The target was the Asp23/Gls24 family envelope stress response protein from Corynebacterium.

Target sequence: MTTPSPSSQPEQRFQLFLDAAQRIKEAVTSLEGVAGLSAGSFGEISLLFAGARVGGIRKPSPREDTAIEIHVVVDVAAEKVLQELGTEIRRAAMAACPQLKRVDVIFADATLGTHV

Starting nanobody, numbered sequentially: EVQLVESGGGVVQPGRSLRLSCAASGFTFSSFGMHWVRQAPGKGLEWIGNIFARGFSFYNPSLKSLVTISRDDSTNTLYLQMNSLRAEDTAIYYCARGRGIIIRFDGSLDGIGSWGKGTLVTVSS

The predicted pose of the binder on its target:
Amino acid sequence: MTTPSPSSQPEQRFQLFLDAAQRIKEAVTSLEGVAGLSAGSFGEISLLFAGARVGGIRKPSPREDTAIEIHVVVDVAAEKVLQELGTEIRRAAMAACPQLKRVDVIFADATLGTHV
Amino acid sequence: EVQLVESGGGVVQPGRSLRLSCAASGFTFSSFGMHWVRQAPGKGLEWIGNIFARGFSFYNPSLKSLVTISRDDSTNTLYLQMNSLRAEDTAIYYCARGRGIIIRFDGSLDGIGSWGKGTLVTVSS
């Protein structure tokens, strides 16, 4: 009785799929001080998938799925220190997707209250 | 071509106020966030704060009570108001066009693109 040999399969690499991207976005947008994510003026800051996109997250290197940028709209009313909020965002993203190795936070815009 | 020209520096007595200006050209000023940064003699760069295109400002917490950043989109001018100046505020002051405020994975602050040449402020009795 023998098991199939796994050595005939390609090496696995972590791939940042839609479900992980959505978990990251939900975790970050739930934080106090985050009014939302910014997809840029033309939606260019996005993760793209077949039939879907997640605005406000991009990979600075298309071949590297463990490094992301999160582009954030700050809620001014929360009166956060941005360095501290950046740490909270990075921590939340990495908790939602433990395979992430690098998370850069871009505070791209700010708004008052819950509107973006 | 992006150009940023700071002015308003000079020698000022401790306790006085000073307003710096930054004249911008070569881009749509009203569409970009802007930064002020300074470098004291023999020290590294210190981020002072930013102002987003929509007019909200964020400051280095250690300088928040000292400084105010404002912008006039009709004249393409960025301002830094500094109050109650002390000798440790002696530095070259730079304005810069930003891409937002970036907190890198290692905690370092970034997001500063094009820079001016700076204006020297000397706080001296």

All structures and effects on binding were computed rather than measured.

The first design combined A53P in CDR2 with I103V in CDR3, and predicted binding was improved. Ala53 had made no steady contact, whereas Pro53 rested against target Asp109. The smaller Val103 kept the backbone hydrogen bond to target Val105 and the contact with target Phe107, but met the target helix at Gly86 instead of Gln83. A closer fit at either site could explain the gain. Both mutations were carried forward in the working design.

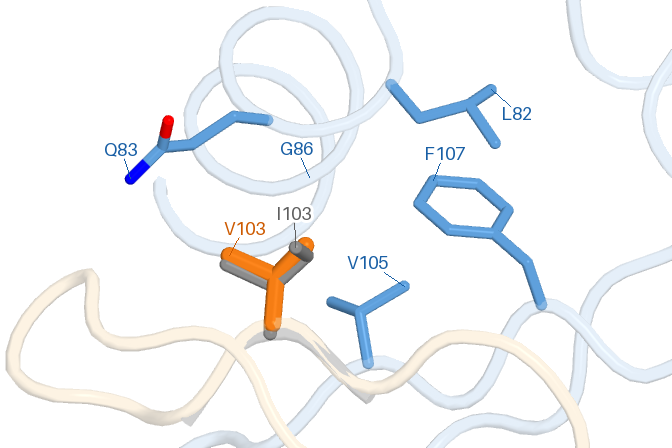
I103V, with the old side chain in gray, the new one in orange, and target residues including Gln83, Gly86 and Phe107 in blue. In every panel, a dashed line is a polar contact in that particular model; the text follows the consensus of the predictions, so the two can differ.

R99F with V103H underperformed the working design in silico. Binder Arg99, although close to the like charge of target Arg58, had formed a salt bridge with target Glu69; phenylalanine only grazed target Ile106. His103 gained hydrogen bonds to target Gln83 and Arg90 but left target Phe107. The new polar contacts apparently did not make up for the losses.

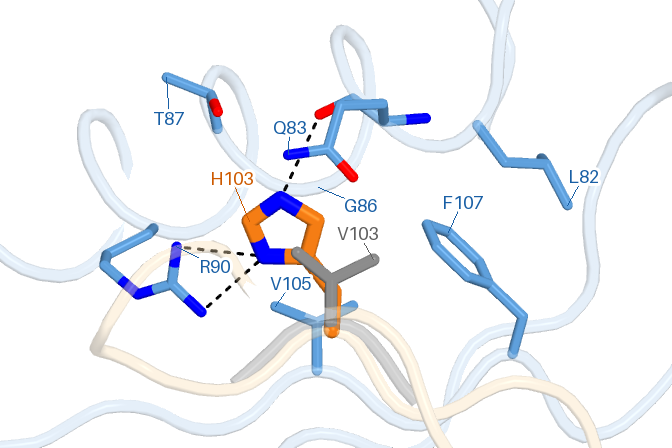
V103H among target Gln83, Gly86, Arg90 and Phe107.

Pairing V103W with R104D was computed to be unfavorable. Trp103 kept the backbone bond and lay against target Gln83 and Phe107. The charge reversal at binder position 104 removed a salt bridge to target Asp104 and left two acidic groups near each other, a plausible cost that could not be separated from the tryptophan's effect.

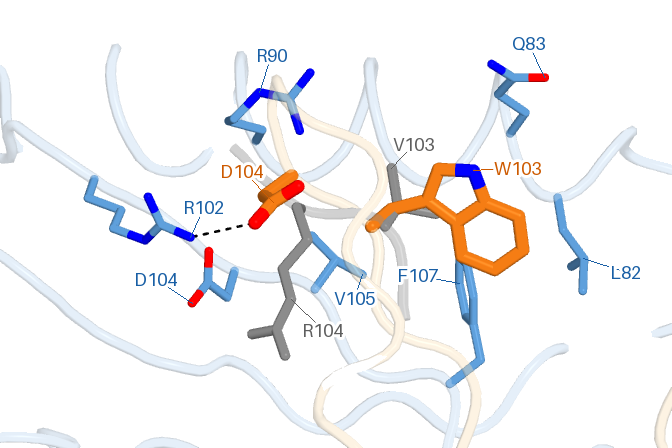
V103W and R104D with target Gln83, Asp104 and Phe107.

With P53I and V103I, predicted binding was reduced. Ile53 hardly reached target Asp109, and neighboring binder Arg54 lost its packing and backbone hydrogen bond there. Ile103 again touched target Gln83 instead of Gly86. The interface thus reverted toward its starting arrangement, suggesting that a larger hydrophobic residue could not stand in for proline's compact ring.

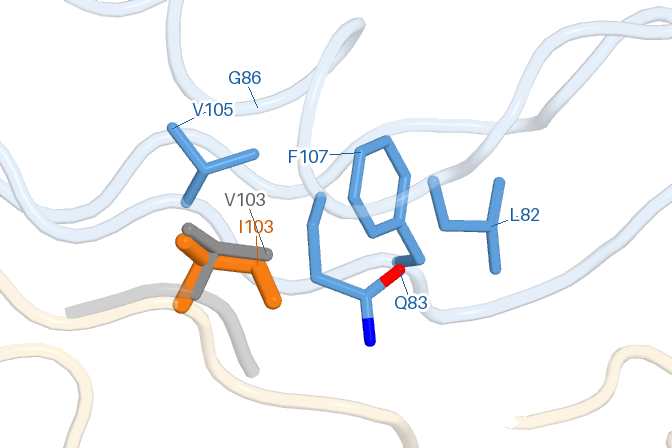
V103I beside target Gln83, Gly86 and Phe107.

The I102R and F105G design underperformed by a wide margin in silico. Binder Arg102 stayed against target Ile106 and formed salt bridges with target Glu69 and Asp104, but it approached the target's own Arg102, and binder Arg99 lost its bridge to Glu69. Gly105 gave up the phenylalanine's packing against target Arg102 and its backbone hydrogen bonds. Competition between the binder's arginines and loss of the ring may both have contributed.

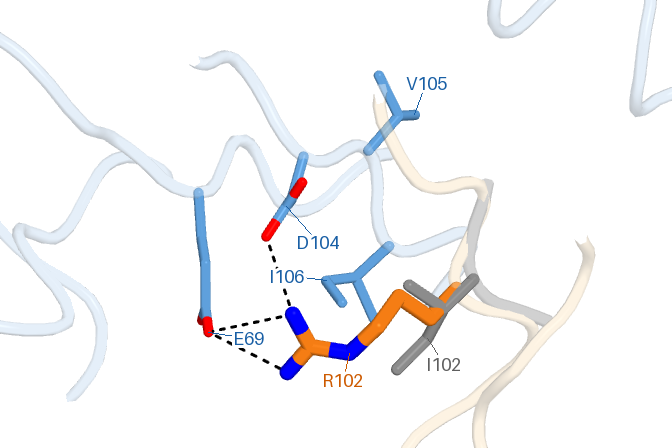
I102R near target Glu69, Asp104 and Ile106.

Combining V103I with F105G reduced predicted binding. Ile103 exchanged target Gly86 for Gln83, while Gly105 only brushed target Arg90. Binder Ile101 also lost contact with target Leu82, as did binder Gly107 and Leu109 with target Gln83, suggesting a looser seating of CDR3 against the helix.

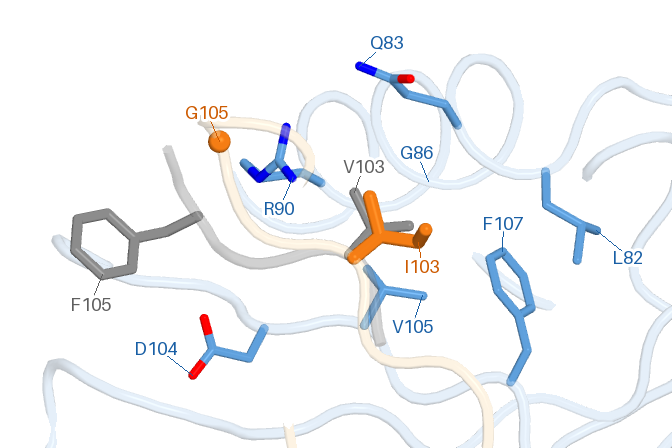
V103I and F105G with target Gln83, Gly86, Arg90 and Asp104.

F56H together with R99D was computed to be unfavorable. His56 touched the same target residues as phenylalanine had: Val76, Ala110 and Thr111. Asp99 removed the like-charge approach to target Arg58, but also the salt bridge with target Glu69. That loss was the more visible explanation, although the more polar ring at position 56 may also have mattered.

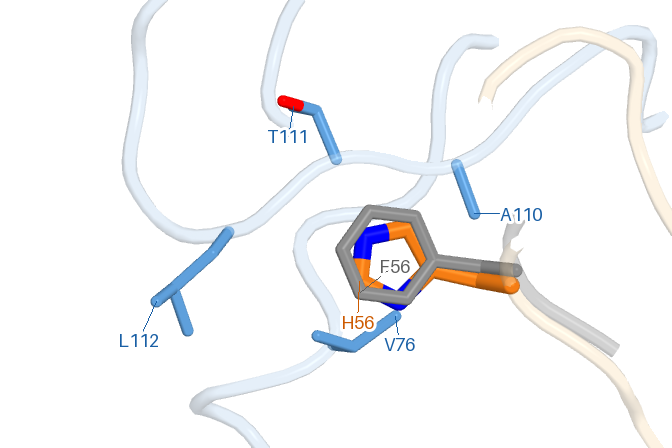
F56H beside target Val76, Ala110 and Thr111.

Predicted binding was greatly reduced by F52D with V103D. The binder could not be placed reliably, so no new contacts could be assigned. In the working design, Phe52 covered target Phe107 through Ala110, and Val103 also lay against Phe107. Burying carboxylates on this largely nonpolar surface would probably carry a high desolvation cost.

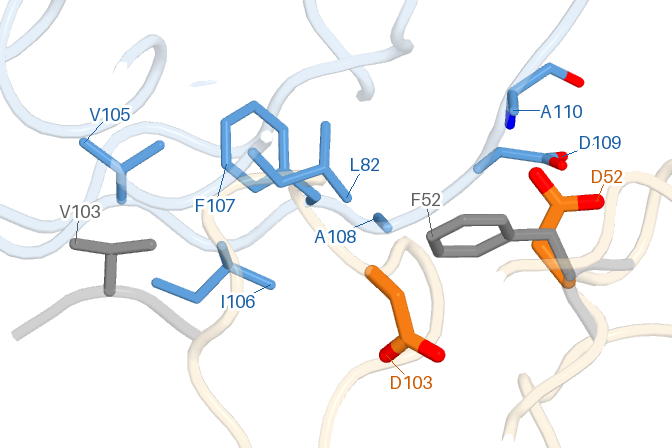
F52D and V103D laid onto the working design's pose, with target Leu82 and Val105 through Ala110.

R54K and I102L were computed to be strongly unfavorable as a pair. Lys54 preserved the salt bridge and packing with target Asp109 but lost the backbone hydrogen bond. Leu102 made only glancing contact with target Ile106, where isoleucine had packed, and binder Phe105 lost its backbone bond to target Asp104. Both mutations preserved chemical class, so side-chain shape appeared to matter at one or both sites.

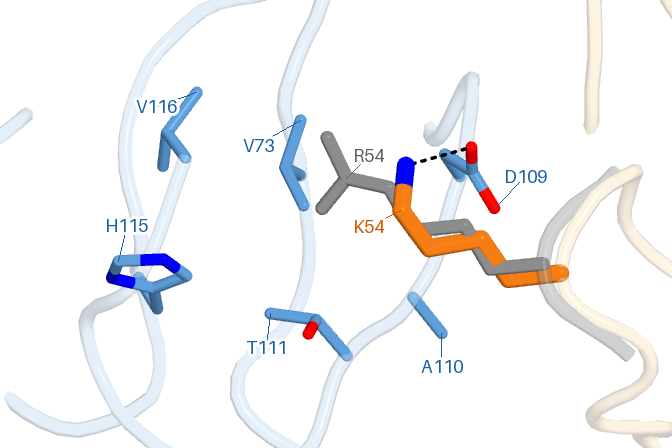
R54K near target Asp109, Ala110 and Thr111.

A design carrying G33S in CDR1 and F58Y in CDR2 far outperformed the working design in silico. Neither glycine nor serine at position 33 contacted the target steadily. Tyr58 remained against target Leu82 and exchanged target Val76 for Val74, with no hydrogen bond to the target evident for its hydroxyl. These modest changes did not explain the size of the gain. Both mutations joined the working design.

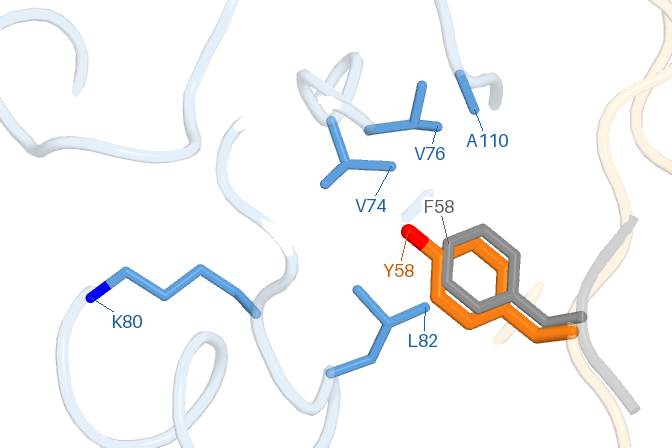
F58Y among target Val74, Val76 and Leu82.

Against this new working design, R99K with F105G reduced predicted binding. Lys99 retained the positive charge but not the salt bridge to target Glu69, perhaps because it lacked arginine's reach and broad guanidinium group. Gly105 again lost the packing against target Arg102 and the backbone bond to target Asp104.

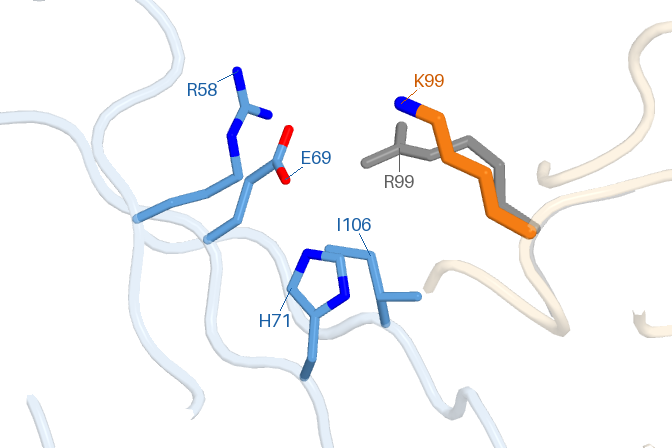
R99K near target Arg58, Glu69 and Ile106.

I101T plus F105D underperformed markedly in silico. Thr101 kept both the contact with target Leu82 and the backbone pairing with target Phe107. Asp105 formed a salt bridge with target Arg90 but abandoned target Arg102 and Asp104. Both mutations removed hydrophobic surface, which the new ion pair apparently could not replace.

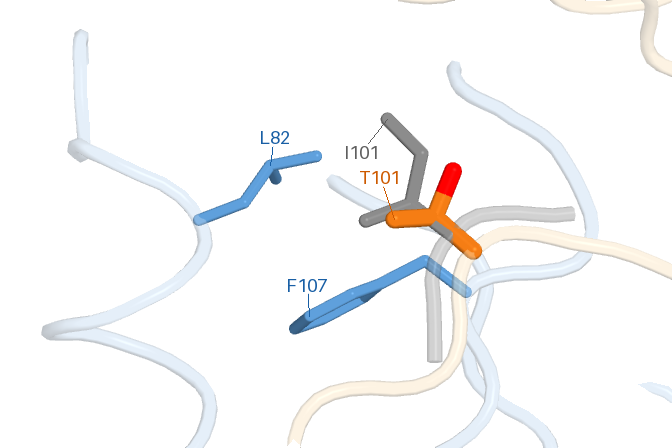
I101T beside target Leu82 and Phe107.

When S57T accompanied F105D, the result was computed to be unfavorable. Binder position 57 made no steady contact before or after. Asp105 bridged to target Arg90, touched target Arg102, and hydrogen bonded with target Val103 and Asp104. A decline despite this polar network suggested that the aromatic ring was worth more, although an indirect effect of Thr57 remained possible.

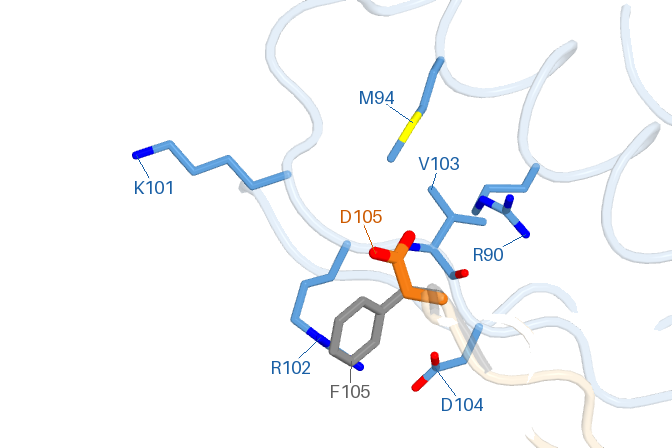
F105D among target Arg90, Arg102, Val103 and Asp104.

P53R with I102F sharply reduced predicted binding. Arg53 formed a salt bridge with target Asp109, while binder Arg54 lost its packing and backbone bond to that residue. Phe102 still lay against target Ile106, but the bridge from binder Arg99 to target Glu69 disappeared. Each larger side chain may have disturbed a neighbor's interactions.

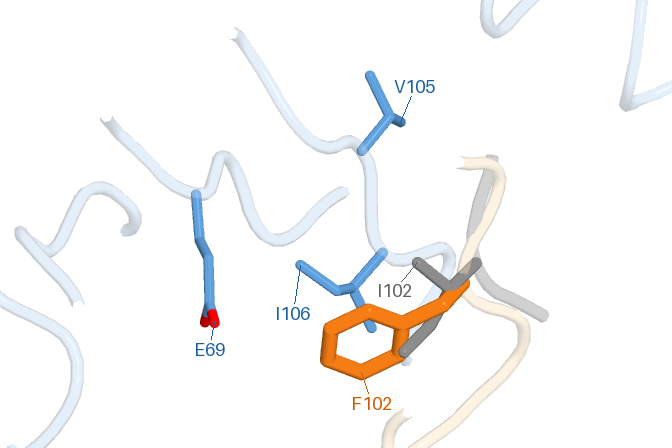
I102F near target Glu69, Val105 and Ile106.

The combination of Y58W and L109I was computed to be highly unfavorable. Trp58 added target Val76 and Ala110 to the tyrosine's contacts, whereas Ile109 lost the leucine's contact with target Gln83. Binder Val103 also left target Gly86, and binder Arg104 and Phe105 lost their bonds to target Asp104. Broader CDR2 packing thus seemed to be outweighed by a poorer CDR3 fit.

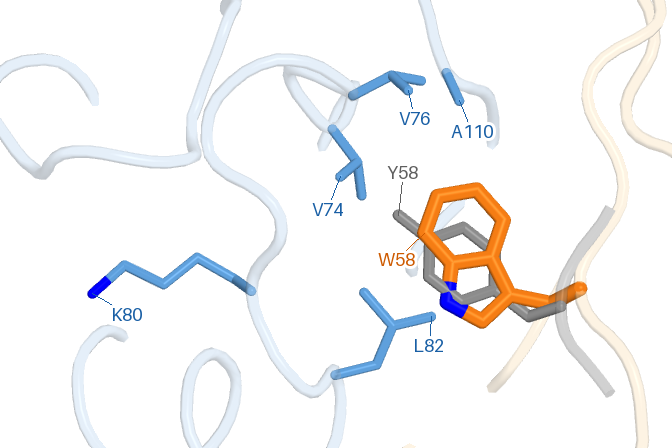
Y58W among target Val74, Val76, Leu82 and Ala110.

A design with P53A and F105G substantially underperformed in silico. Ala53 scarcely reached target Asp109. Gly105 kept the backbone bond to target Asp104 this time, but had no side chain to lay against target Arg102. Lost packing was a likely cause, and both mutations could also have made their loops more flexible.

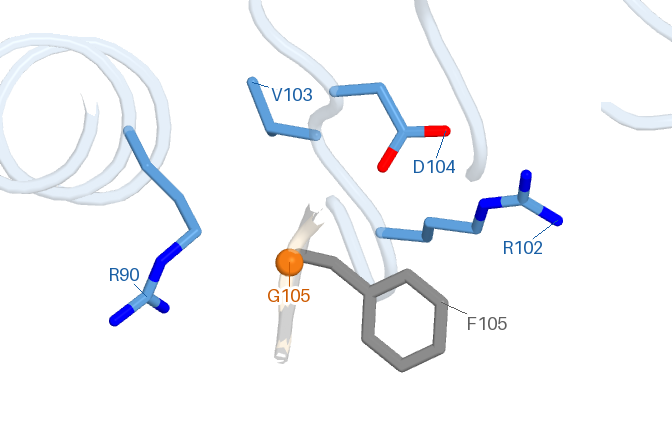
F105G beside target Arg90, Arg102 and Asp104.

With P53R and V103W, predicted binding was much reduced. Trp103 spread across target Gln83, Gly86, Thr87, Arg90, Val105 and Phe107. Arg53 took over the salt bridge to target Asp109, and binder Arg54 lost its hold on that residue, hydrogen bonding to target Thr111 instead. The tryptophan's extensive contacts either failed to offset this disruption or were themselves a poor fit.

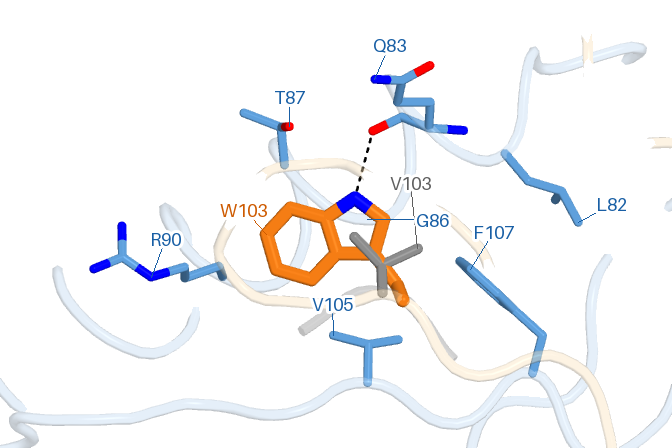
V103W among target Gln83, Gly86, Thr87, Arg90 and Phe107.

The best design overall carried G33S, A53P, F58Y and I103V. It far outperformed the starting nanobody in silico, and its interface was predicted with confidence.

Final sequence: EVQLVESGGGVVQPGRSLRLSCAASGFTFSSFSMHWVRQAPGKGLEWIGNIFPRGFSYYNPSLKSLVTISRDDSTNTLYLQMNSLRAEDTAIYYCARGRGIIVRFDGSLDGIGSWGKGTLVTVSS

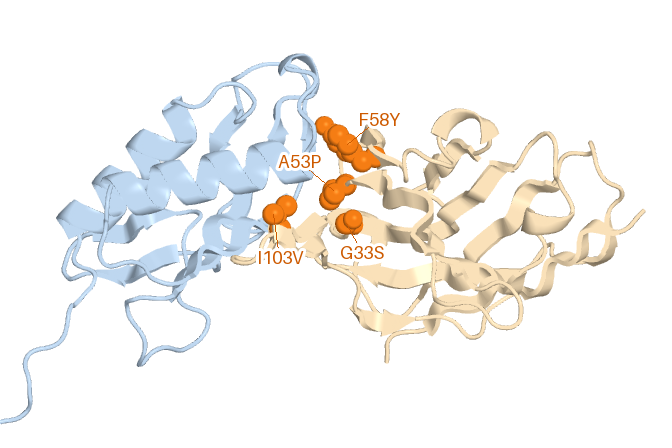
The final complex, with the target in pale blue, the binder in pale orange, and side chains that differ from the start as orange spheres.

The predictions favored a binder whose CDR3 paired with the target strand, through backbone bonds from Ile101 to target Phe107 and from Val103 to target Val105. The preferred binder side chains were β-branched and hydrophobic at positions 101 to 103, with compact valine facing target Gly86. Around them, binder Arg99 and Arg104 bridged to target Glu69 and Asp104, binder Phe105 lay against target Arg102, and binder Leu109 met target Gln83. In CDR2, the predictions favored aromatic Phe52, Phe56 and Tyr58 over the largely nonpolar patch around target Val74, Val76, Leu82 and Ala110, with binder Pro53 and Arg54 engaging target Asp109. Because mutations came in pairs, individual preferences remained inferences; Tyr58, for example, was never separated from Ser33.

The predictions disfavored designs that put acidic residues in place of hydrophobic ones or arginines, removed the ring at binder position 53 or 105, or enlarged position 103. Added contacts and salt bridges brought no net predicted benefit in designs that also gave up the established interactions with target Glu69, Asp104 or Asp109.